# Sequential edits to a nanobody against a RelE-family toxin from Methanoregula

The target is a type II toxin-antitoxin system RelE family toxin from Methanoregula.

Target sequence: MTYTIVANPEVEATFGKMAKKDVARFGQIIKKLQELGENPAIGKPLHRPMQGLRRVHIGHFILTYKFEKKKGLITLVDYAHHDEAYS

Starting nanobody, with both chains numbered sequentially as shown: QVQLVESGGGLAQAGGSLRLSCAASGRLSDFYTMAWFRQPPGKEREFVAAGYGGGRSAYYADSVKGRFTISRDNAKNTVYLQMNSLKPEDTAVYYCAASRALYTNNEDGYDYWGQGTQVTVSS

Predicted structure:
Amino acid sequence: MTYTIVANPEVEATFGKMAKKDVARFGQIIKKLQELGENPAIGKPLHRPMQGLRRVHIGHFILTYKFEKKKGLITLVDYAHHDEAYS
Amino acid sequence: QVQLVESGGGLAQAGGSLRLSCAASGRLSDFYTMAWFRQPPGKEREFVAAGYGGGRSAYYADSVKGRFTISRDNAKNTVYLQMNSLKPEDTAVYYCAASRALYTNNEDGYDYWGQGTQVTVSS
Repeated sequence: MTYTIVANPEVEATFGKMAKKDVARFGQIIKKLQELGENPAIGKPLHRPMQGLRRVHIGHFILTYKFEKKKGLITLVDYAHHDEAYS
Repeated sequence: QVQLVESGGGLAQAGGSLRLSCAASGRLSDFYTMAWFRQPPGKEREFVAAGYGGGRSAYYADSVKGRFTISRDNAKNTVYLQMNSLKPEDTAVYYCAASRALYTNNEDGYDYWGQGTQVTVSS
């Protein structure tokens, strides 16, 4: 399966800052994105009211995303510390 | 908008090396993903290598892993493909491609393409 990964504007802005200021963490994120691009089903599916979303852990942070198999598209919708991600 | 122009192709002997360059007319730092594809004679275009995260991570097709290295220099707006230990099977037109996506291993995920440069490897 082939996928393209994009992010909503808030996640993209966060990753843009991180790419400059926290190279090691950004590297960990990119490795996880490569895993997701090969198999987006590895994340834990969420239930109502967040049906259709999945989550994976990257260290102490949670990456929330959705994927559309028909479009080959993964959209990153949230990236937050574990304590904040469940709010 | 960006325009991509490849250079550095040509003739090489098996076991030799070539370095391809891909010059961008726009800011290369605006693209998280840059890649090289190739089209061997009579075959479909195939993935070669991609640089993700603005060049912080790379992925290679199994057929070139350990022999080819993708890199970029954002100050020069240029992406490179260092090709070592060349084989006749590496003969192809090589294309540079760019995407604003954070990751893509799908040809359709690349929005901008160069016109290609011929690499020919003789035995």

Every structure and every verdict on binding below comes from computation; none was measured in a laboratory.

## Trial 1: Y32I, T104S, N105T, D108N

Against the baseline, here the starting nanobody, the variant with Y32I, T104S, N105T and D108N is predicted to lose heavily on affinity, so the baseline stands. In that baseline, the binder's Y32 (CDR1) rests against helix residue E12 of the target. In CDR3, T104 hydrogen-bonds to strand residue T4 and lies against it, N105 lies against T2, and D108 has no steady partner. The model finds no reliable placement for the variant, so its contacts cannot explain the loss, and the four swaps cannot be separated.

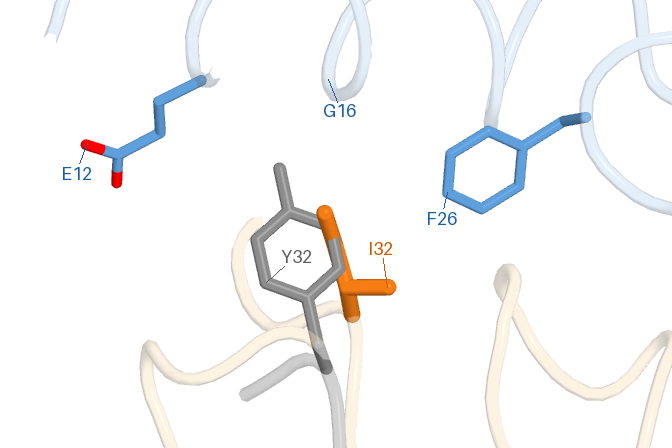
Close-up of Y32I, with the old side chain in gray, the new one in orange, and target residues E12, G16 and F26 in blue. In every panel, a dashed line is a polar contact in that particular model; a bond that most other predictions lack is treated as absent in the text.

## Trial 2: R56Y, S57N, N105T

Owing to R56Y, S57N and N105T together, the complex is predicted to strengthen, and all three swaps are carried forward. In CDR2, the side chain of R56 hydrogen-bonds to the backbone of the target's A19 and lies along A19 and F26; Y56 instead rests on V23. S57 touches I30, and N57 keeps that contact while its side chain adds a hydrogen bond to the backbone of V23. T105 makes only slight contact with T2. Elsewhere, the binder's Y52 moves from Q34 to F26, and the N106 side chain gains a hydrogen bond to the backbone of T2. The new polar links may contribute, though no single swap can claim the gain.

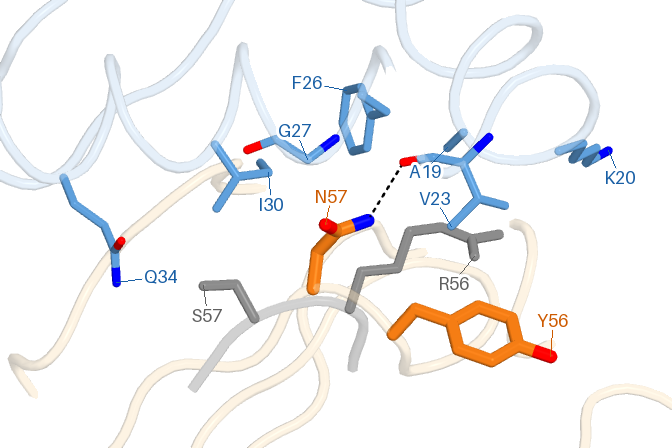
Close-up of S57N and R56Y, with target residues A19, K20, V23, F26, G27, I30 and Q34.

## Trial 3: Y32F, N57V

Scoring Y32F with N57V suggests essentially unchanged binding to the target, and the baseline is kept. F32 leaves E12 and reaches F15, G16 and F26. V57 gives up the hydrogen bond to the backbone of V23 but touches F26 as well as I30. Around them, the binder's Y56 adds A19, Y103 adds L33 and N106 adds contact with T2, while Y52 leaves F26. The extra nonpolar contact may roughly offset the lost hydrogen bond.

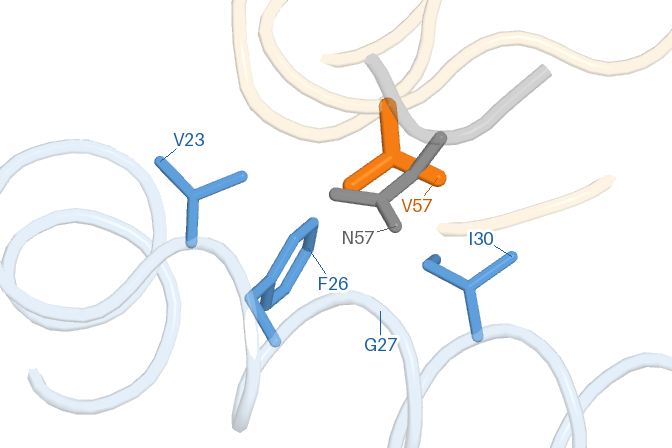
Close-up of N57V, with target residues V23, F26, G27 and I30.

## Trial 4: A101P, T104F

For A101P with T104F, the binding call is much weakened relative to the baseline, which remains in place. A101 sits lightly near T4, I5 and V6 of the target, and P101 has no steady contact. T104 holds T4 through a hydrogen bond and close contact; F104 turns instead to the nonpolar I5, F15 and L33. The nanobody also docks differently, so this is not a simple exchange of contacts. A likely factor is that phenylalanine, large and without a hydroxyl, cannot replace threonine's polar link to T4.

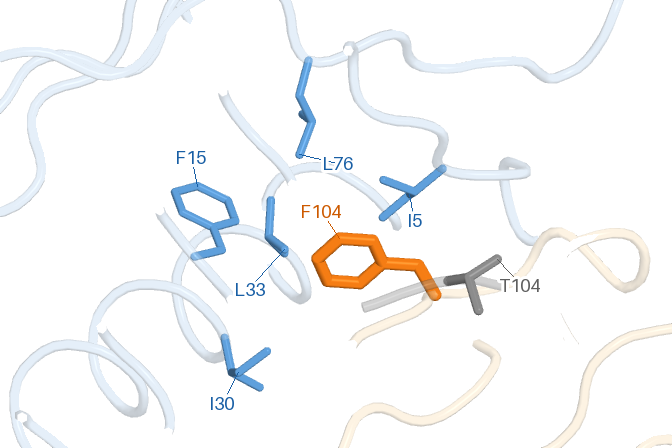
Close-up of T104F, with the old binder laid onto the new pose and target residues I5, F15, I30, L33 and L76.

## Trial 5: Y32D, Y59F, L102W

Against the baseline, the variant with Y32D, Y59F and L102W is predicted to lose by a wide margin on affinity and is set aside. Y32 lies against E12, whereas D32 brings a second negative charge close to it. F59 keeps the contact that Y59 (CDR2) has with Q34. W102 retains the backbone-to-backbone hydrogen bond that L102 makes with I5, bonds to E12 as well, and covers E12, F15, G16 and F26, but leaves L33. Y52 also loses F26. Repulsion between D32 and E12 probably hurts, though the other swaps may share the blame.

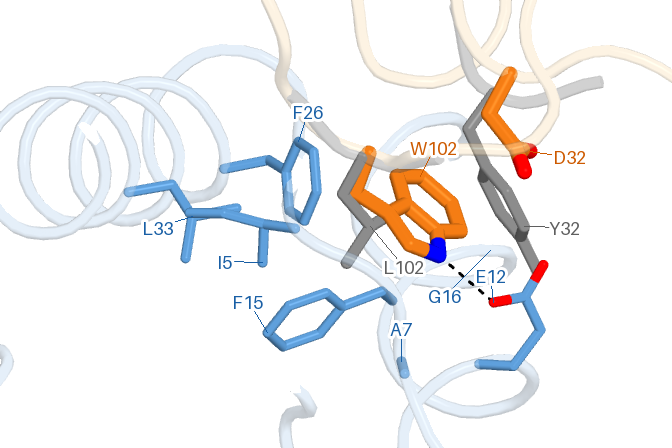
Close-up of L102W and Y32D, with target residues I5, A7, E12, F15, G16, F26 and L33.

## Trial 6: Y32F, Y52G, Y59K, L102N

Owing to Y32F, Y52G, Y59K and L102N together, the complex is predicted to weaken greatly, and the baseline is unchanged. Before the swaps, Y32 rests on E12, Y52 on F26 and I30, and Y59 on Q34, while L102 lies against F15 and L33 and shares a backbone-to-backbone hydrogen bond with I5. The variant has no dependable modelled placement, so its new contacts cannot be read. One plausible cause is the loss of nonpolar bulk at 52 and 102, where the target offers F26, I30, F15 and L33.

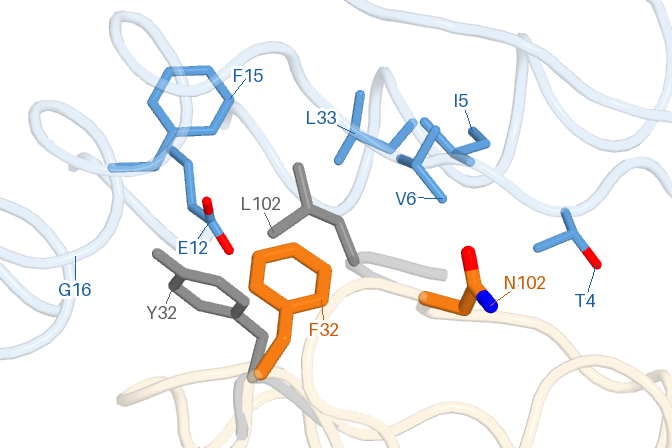
Close-up of Y32F and L102N, with the variant laid onto the earlier design's pose and target residues T4, I5, V6, E12, F15, G16 and L33.

## Trial 7: Y32N, Y103S, N106H

Scoring Y32N, Y103S and N106H suggests far poorer binding to the target, so none of the three is kept. The baseline's Y103 spans T2, I5, Q34 and G37 and pairs with I5 backbone to backbone. Nearby, the N106 side chain hydrogen-bonds to the backbone of T2, and Y32 touches E12. The variant's position is again too uncertain to interpret. Serine is much smaller than tyrosine and could not cover the same surface, which may account for part of the loss.

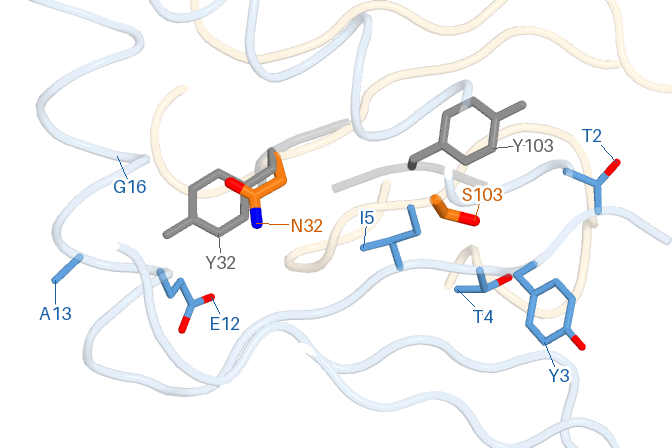
Close-up of Y103S and Y32N, with the variant laid onto the earlier design's pose and target residues T2, Y3, T4, I5, E12, A13 and G16.

## Trial 8: Y52D, Y56A, N106Y

For Y52D, Y56A and N106Y, the binding call is weakened relative to the baseline, which is retained. Y52 covers F26 and I30, but D52 keeps only I30. Y56 rests on V23, and A56 reaches nothing steadily. Y106 preserves the side-chain hydrogen bond to the backbone of T2 and adds contact with that residue. L102 also gains contact with I5, and Y103 a hydrogen bond to E38. A charged aspartate suits nonpolar F26 poorly, which may outweigh these additions.

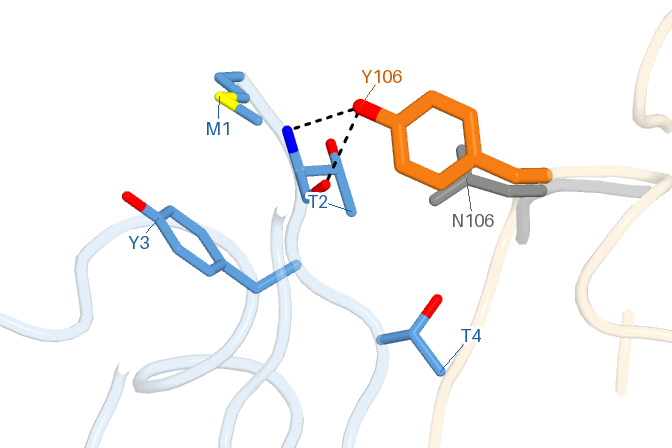
Close-up of N106Y, with target residues M1, T2, Y3 and T4.

## Trial 9: Y59A, T104L, N106H

Against the baseline, the variant with Y59A, T104L and N106H is predicted to lose decisively on affinity and is not adopted. Y59 rests on Q34, T104 both hydrogen-bonds to and touches T4, and the N106 side chain bonds to the backbone of T2. No trustworthy arrangement emerges for the replacements. Leucine has no polar group in its side chain, so L104 could not restore the hydrogen bond to T4; that may matter, but the trial does not isolate it.

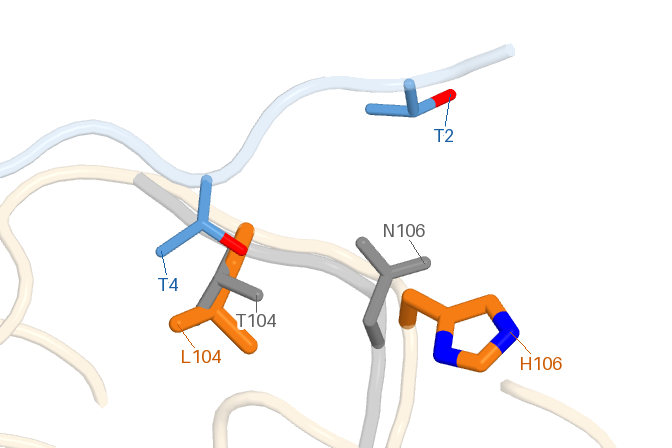
Close-up of T104L and N106H, with target residues T2 and T4.

## Trial 10: G54D

Owing to G54D alone, the complex is predicted to strengthen, and D54 joins the baseline. G54, in CDR2, has no steady contact with the target. D54 comes just within reach of K20 on a target helix. The contact is slight, but aspartate is negative and lysine positive, so attraction between them is a reasonable explanation.

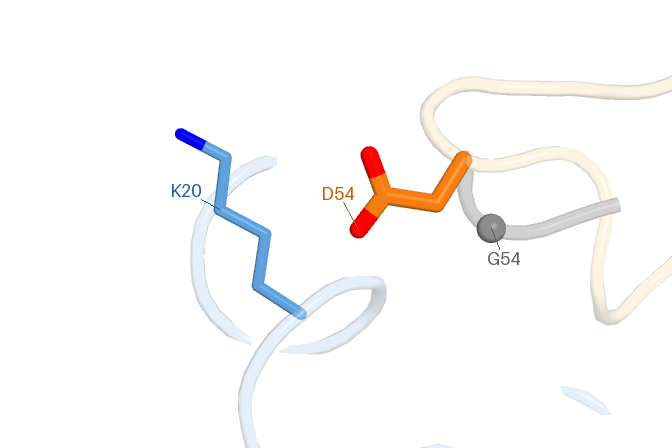
Close-up of G54D, with target residue K20.

## Trial 11: Y52I, R100W, G109D

Scoring Y52I, R100W and G109D suggests far poorer binding to the target, and the baseline holds. Y52 now lies on A19 and F26; I52 covers F26 and I30 instead. R100 (CDR3) sits at the edge of contact with E12, and W100 has no steady partner. D109 turns a slight touch on T4 into a hydrogen bond and firmer contact, yet N106 loses its bond to the backbone of T2. Replacing positive R100 also removes a possible attraction to negative E12, which may be part of the cost.

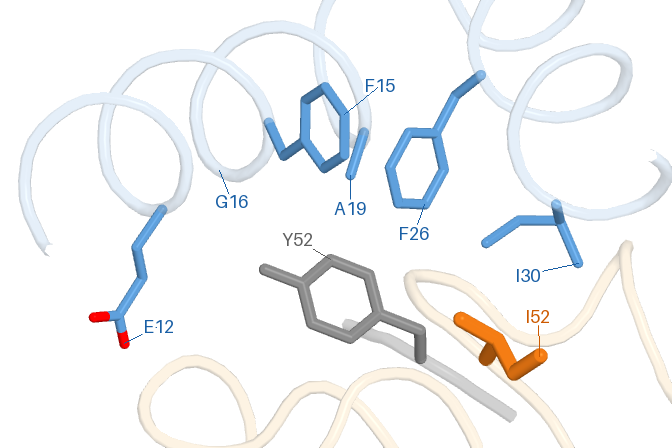
Close-up of Y52I, with target residues E12, F15, G16, A19, F26 and I30.

## Trial 12: N57I

For N57I, the binding call is weakened relative to the baseline, so N57 stays. In the current baseline, N57 rests on G27; I57 reaches F26 and I30, while neighboring Y56 loses V23. The swap stands alone, so the predicted loss belongs to it. More nonpolar contact at 57 evidently does not ensure a better result, and the disturbance of Y56 may be one reason.

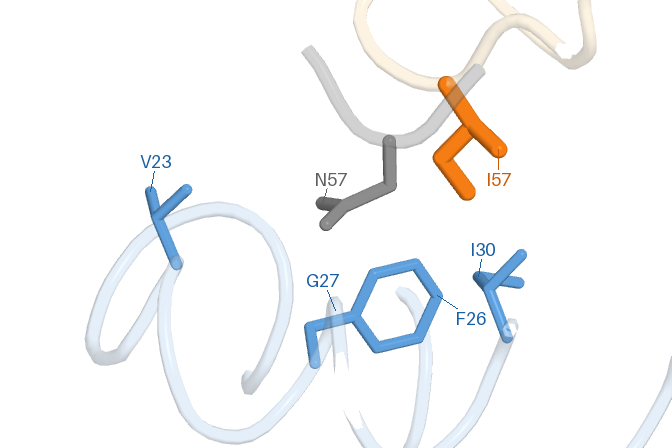
Close-up of N57I, with target residues V23, F26, G27 and I30.

## Trial 13: N106Y

Against the baseline, the N106Y variant is predicted to lose heavily on affinity, and N106 is retained. Y106 keeps the side-chain hydrogen bond to the backbone of T2 and lies against that residue, while Y103 gains a hydrogen bond to E38. The contacts therefore look richer and do not explain the loss. Tyrosine's greater bulk may carry a cost that the contacts do not show.

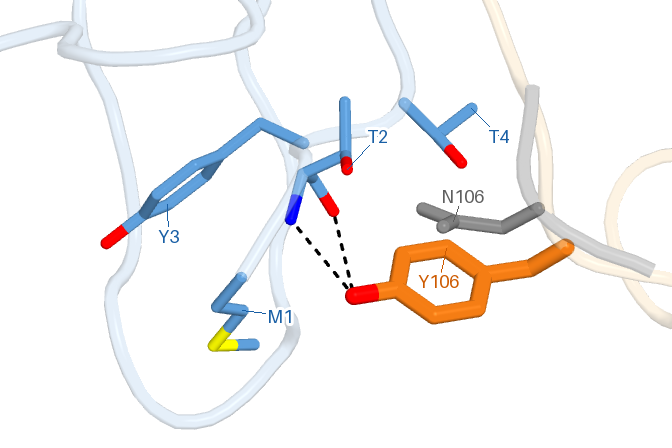
Close-up of N106Y, with target residues M1, T2, Y3 and T4.

## Trial 14: Y56E, T104S

Owing to Y56E with T104S, the complex is predicted to strengthen, and both swaps enter the baseline. E56 rests on V23 as Y56 does. S104 likewise preserves both the hydrogen bond to T4 and the contact with it, as expected of a smaller residue that still carries a hydroxyl. That accounts for what is retained, not for what is gained: the contacts leave the improvement unexplained.

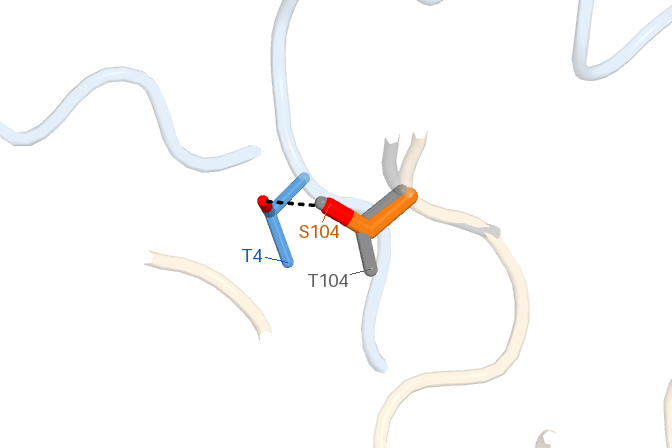
Close-up of T104S, with target residue T4.

## Trial 15: F31I, Y32I, M34I, G53W

Scoring F31I, Y32I, M34I and G53W suggests better binding to the target, and all four are carried forward. In CDR1, F31 rests on E12 and A13, while Y32 has no steady contact in this baseline. After the swaps the roles reverse: I31 lets go and I32 lies against E12. Neither M34 nor G53 touches the target steadily, and nor do I34 and W53. N57 regains I30. The rearrangement may help, but the contacts do not show which swap matters.

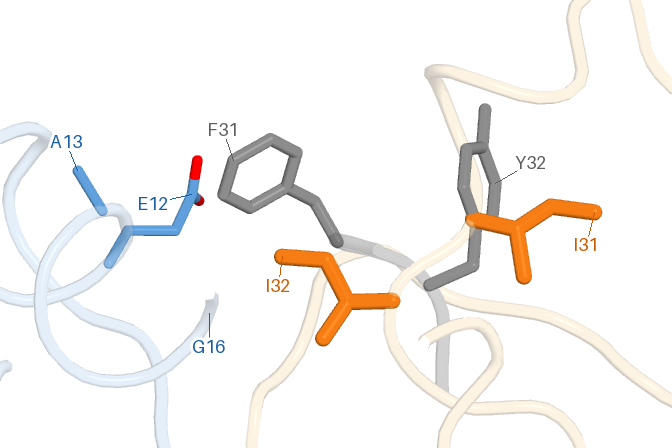
Close-up of Y32I and F31I, with target residues E12, A13 and G16.

## Trial 16: Y52F, Y59G, Y103H, N106L

For Y52F, Y59G, Y103H and N106L, the binding call is far weaker relative to the baseline, which is left as it was. There, Y52 covers F26 and I30, and Y59 touches I30. Y103 pairs with I5 through the backbone and lies against I5, L33 and Q34. N106 hydrogen-bonds to T2, including its backbone, and rests on it. The variant yields no firm placement. Leucine's side chain cannot form hydrogen bonds, so L106 would forfeit N106's polar hold on T2, one possible contributor among four.

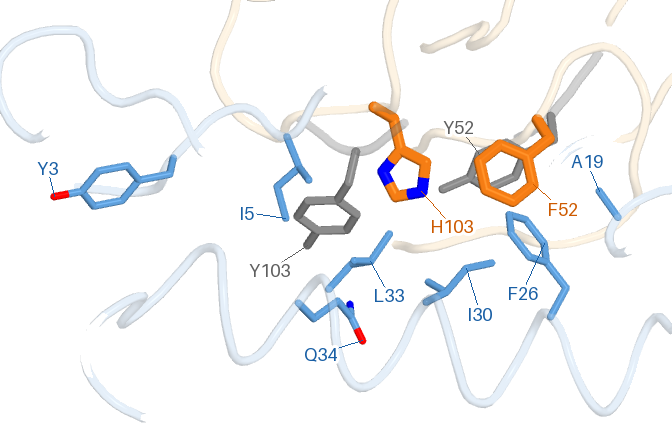
Close-up of Y103H and Y52F, with the variant laid onto the earlier design's pose and target residues Y3, I5, A19, F26, I30, L33 and Q34.

## Trial 17: L28T, T33I

Against the baseline, the variant with L28T and T33I is predicted to tie, more or less, on affinity, and neither swap is adopted. Both positions lie in CDR1, and neither the old nor the new side chains have steady contact with the target. That distance from the interface probably explains why so little changes.

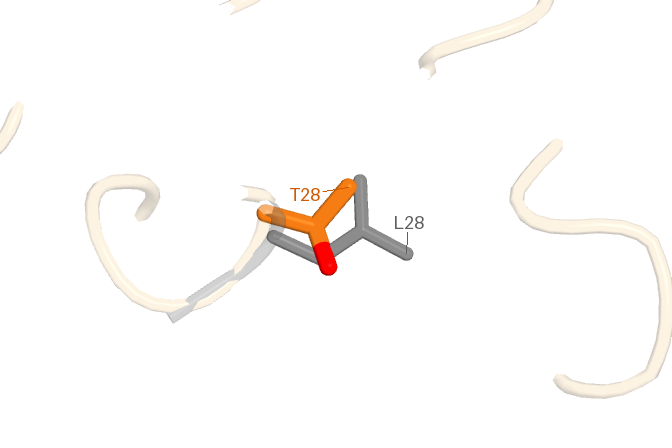
Close-up of L28T, with no target residue close enough to be drawn.

## The final design

The best design is the baseline that emerges from trial 15, predicted to bind far better than the starting nanobody.

Final nanobody: QVQLVESGGGLAQAGGSLRLSCAASGRLSDIITIAWFRQPPGKEREFVAAGYWDGENAYYADSVKGRFTISRDNAKNTVYLQMNSLKPEDTAVYYCAASRALYSTNEDGYDYWGQGTQVTVSS

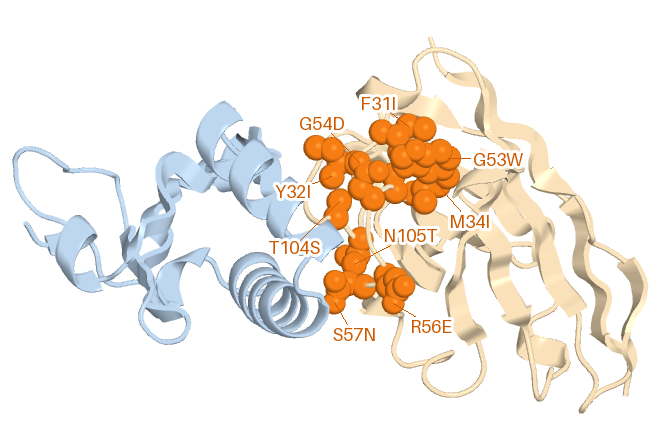
The whole final complex, with the target in pale blue, the binder in pale orange, and the side chains that differ from the start as orange spheres.

## What this target wants from a binder

The predictions favor a CDR3 that runs beside the target's first strand. L102 and Y103 both pair with the backbone of I5, L102 also covering A7 and F15, and Y103 covering I5, L33 and Q34. Every replacement tried at either position falls in a much weaker group, so a nonpolar 102 and a broad aromatic 103 look safest, though neither is tested alone. Position 104 favors a small hydroxyl side chain that bonds to T4; phenylalanine and leucine appear only in losing groups. At 106, asparagine holds T2, and the lone swap to tyrosine is clearly unfavorable.

CDR2 faces the target's helices. Y52 covers F26 and I30, and Y59 touches I30; their replacements all occur in losing groups, which supports keeping tyrosine without proving it. Asparagine suits 57, where it bonds to the backbone of V23: isoleucine alone is worse, while valine merely ties alongside another swap.

Charge deserves attention. D54 opposite K20 is a gain isolated by its own trial, and R100 forms a salt bridge with E12 in the final model. Near that same E12, position 32 favors an uncharged side chain such as isoleucine, and aspartate is best avoided. Even so, Y32I and T104S each appear in both a losing and a winning group, so their value may depend on the surrounding sequence.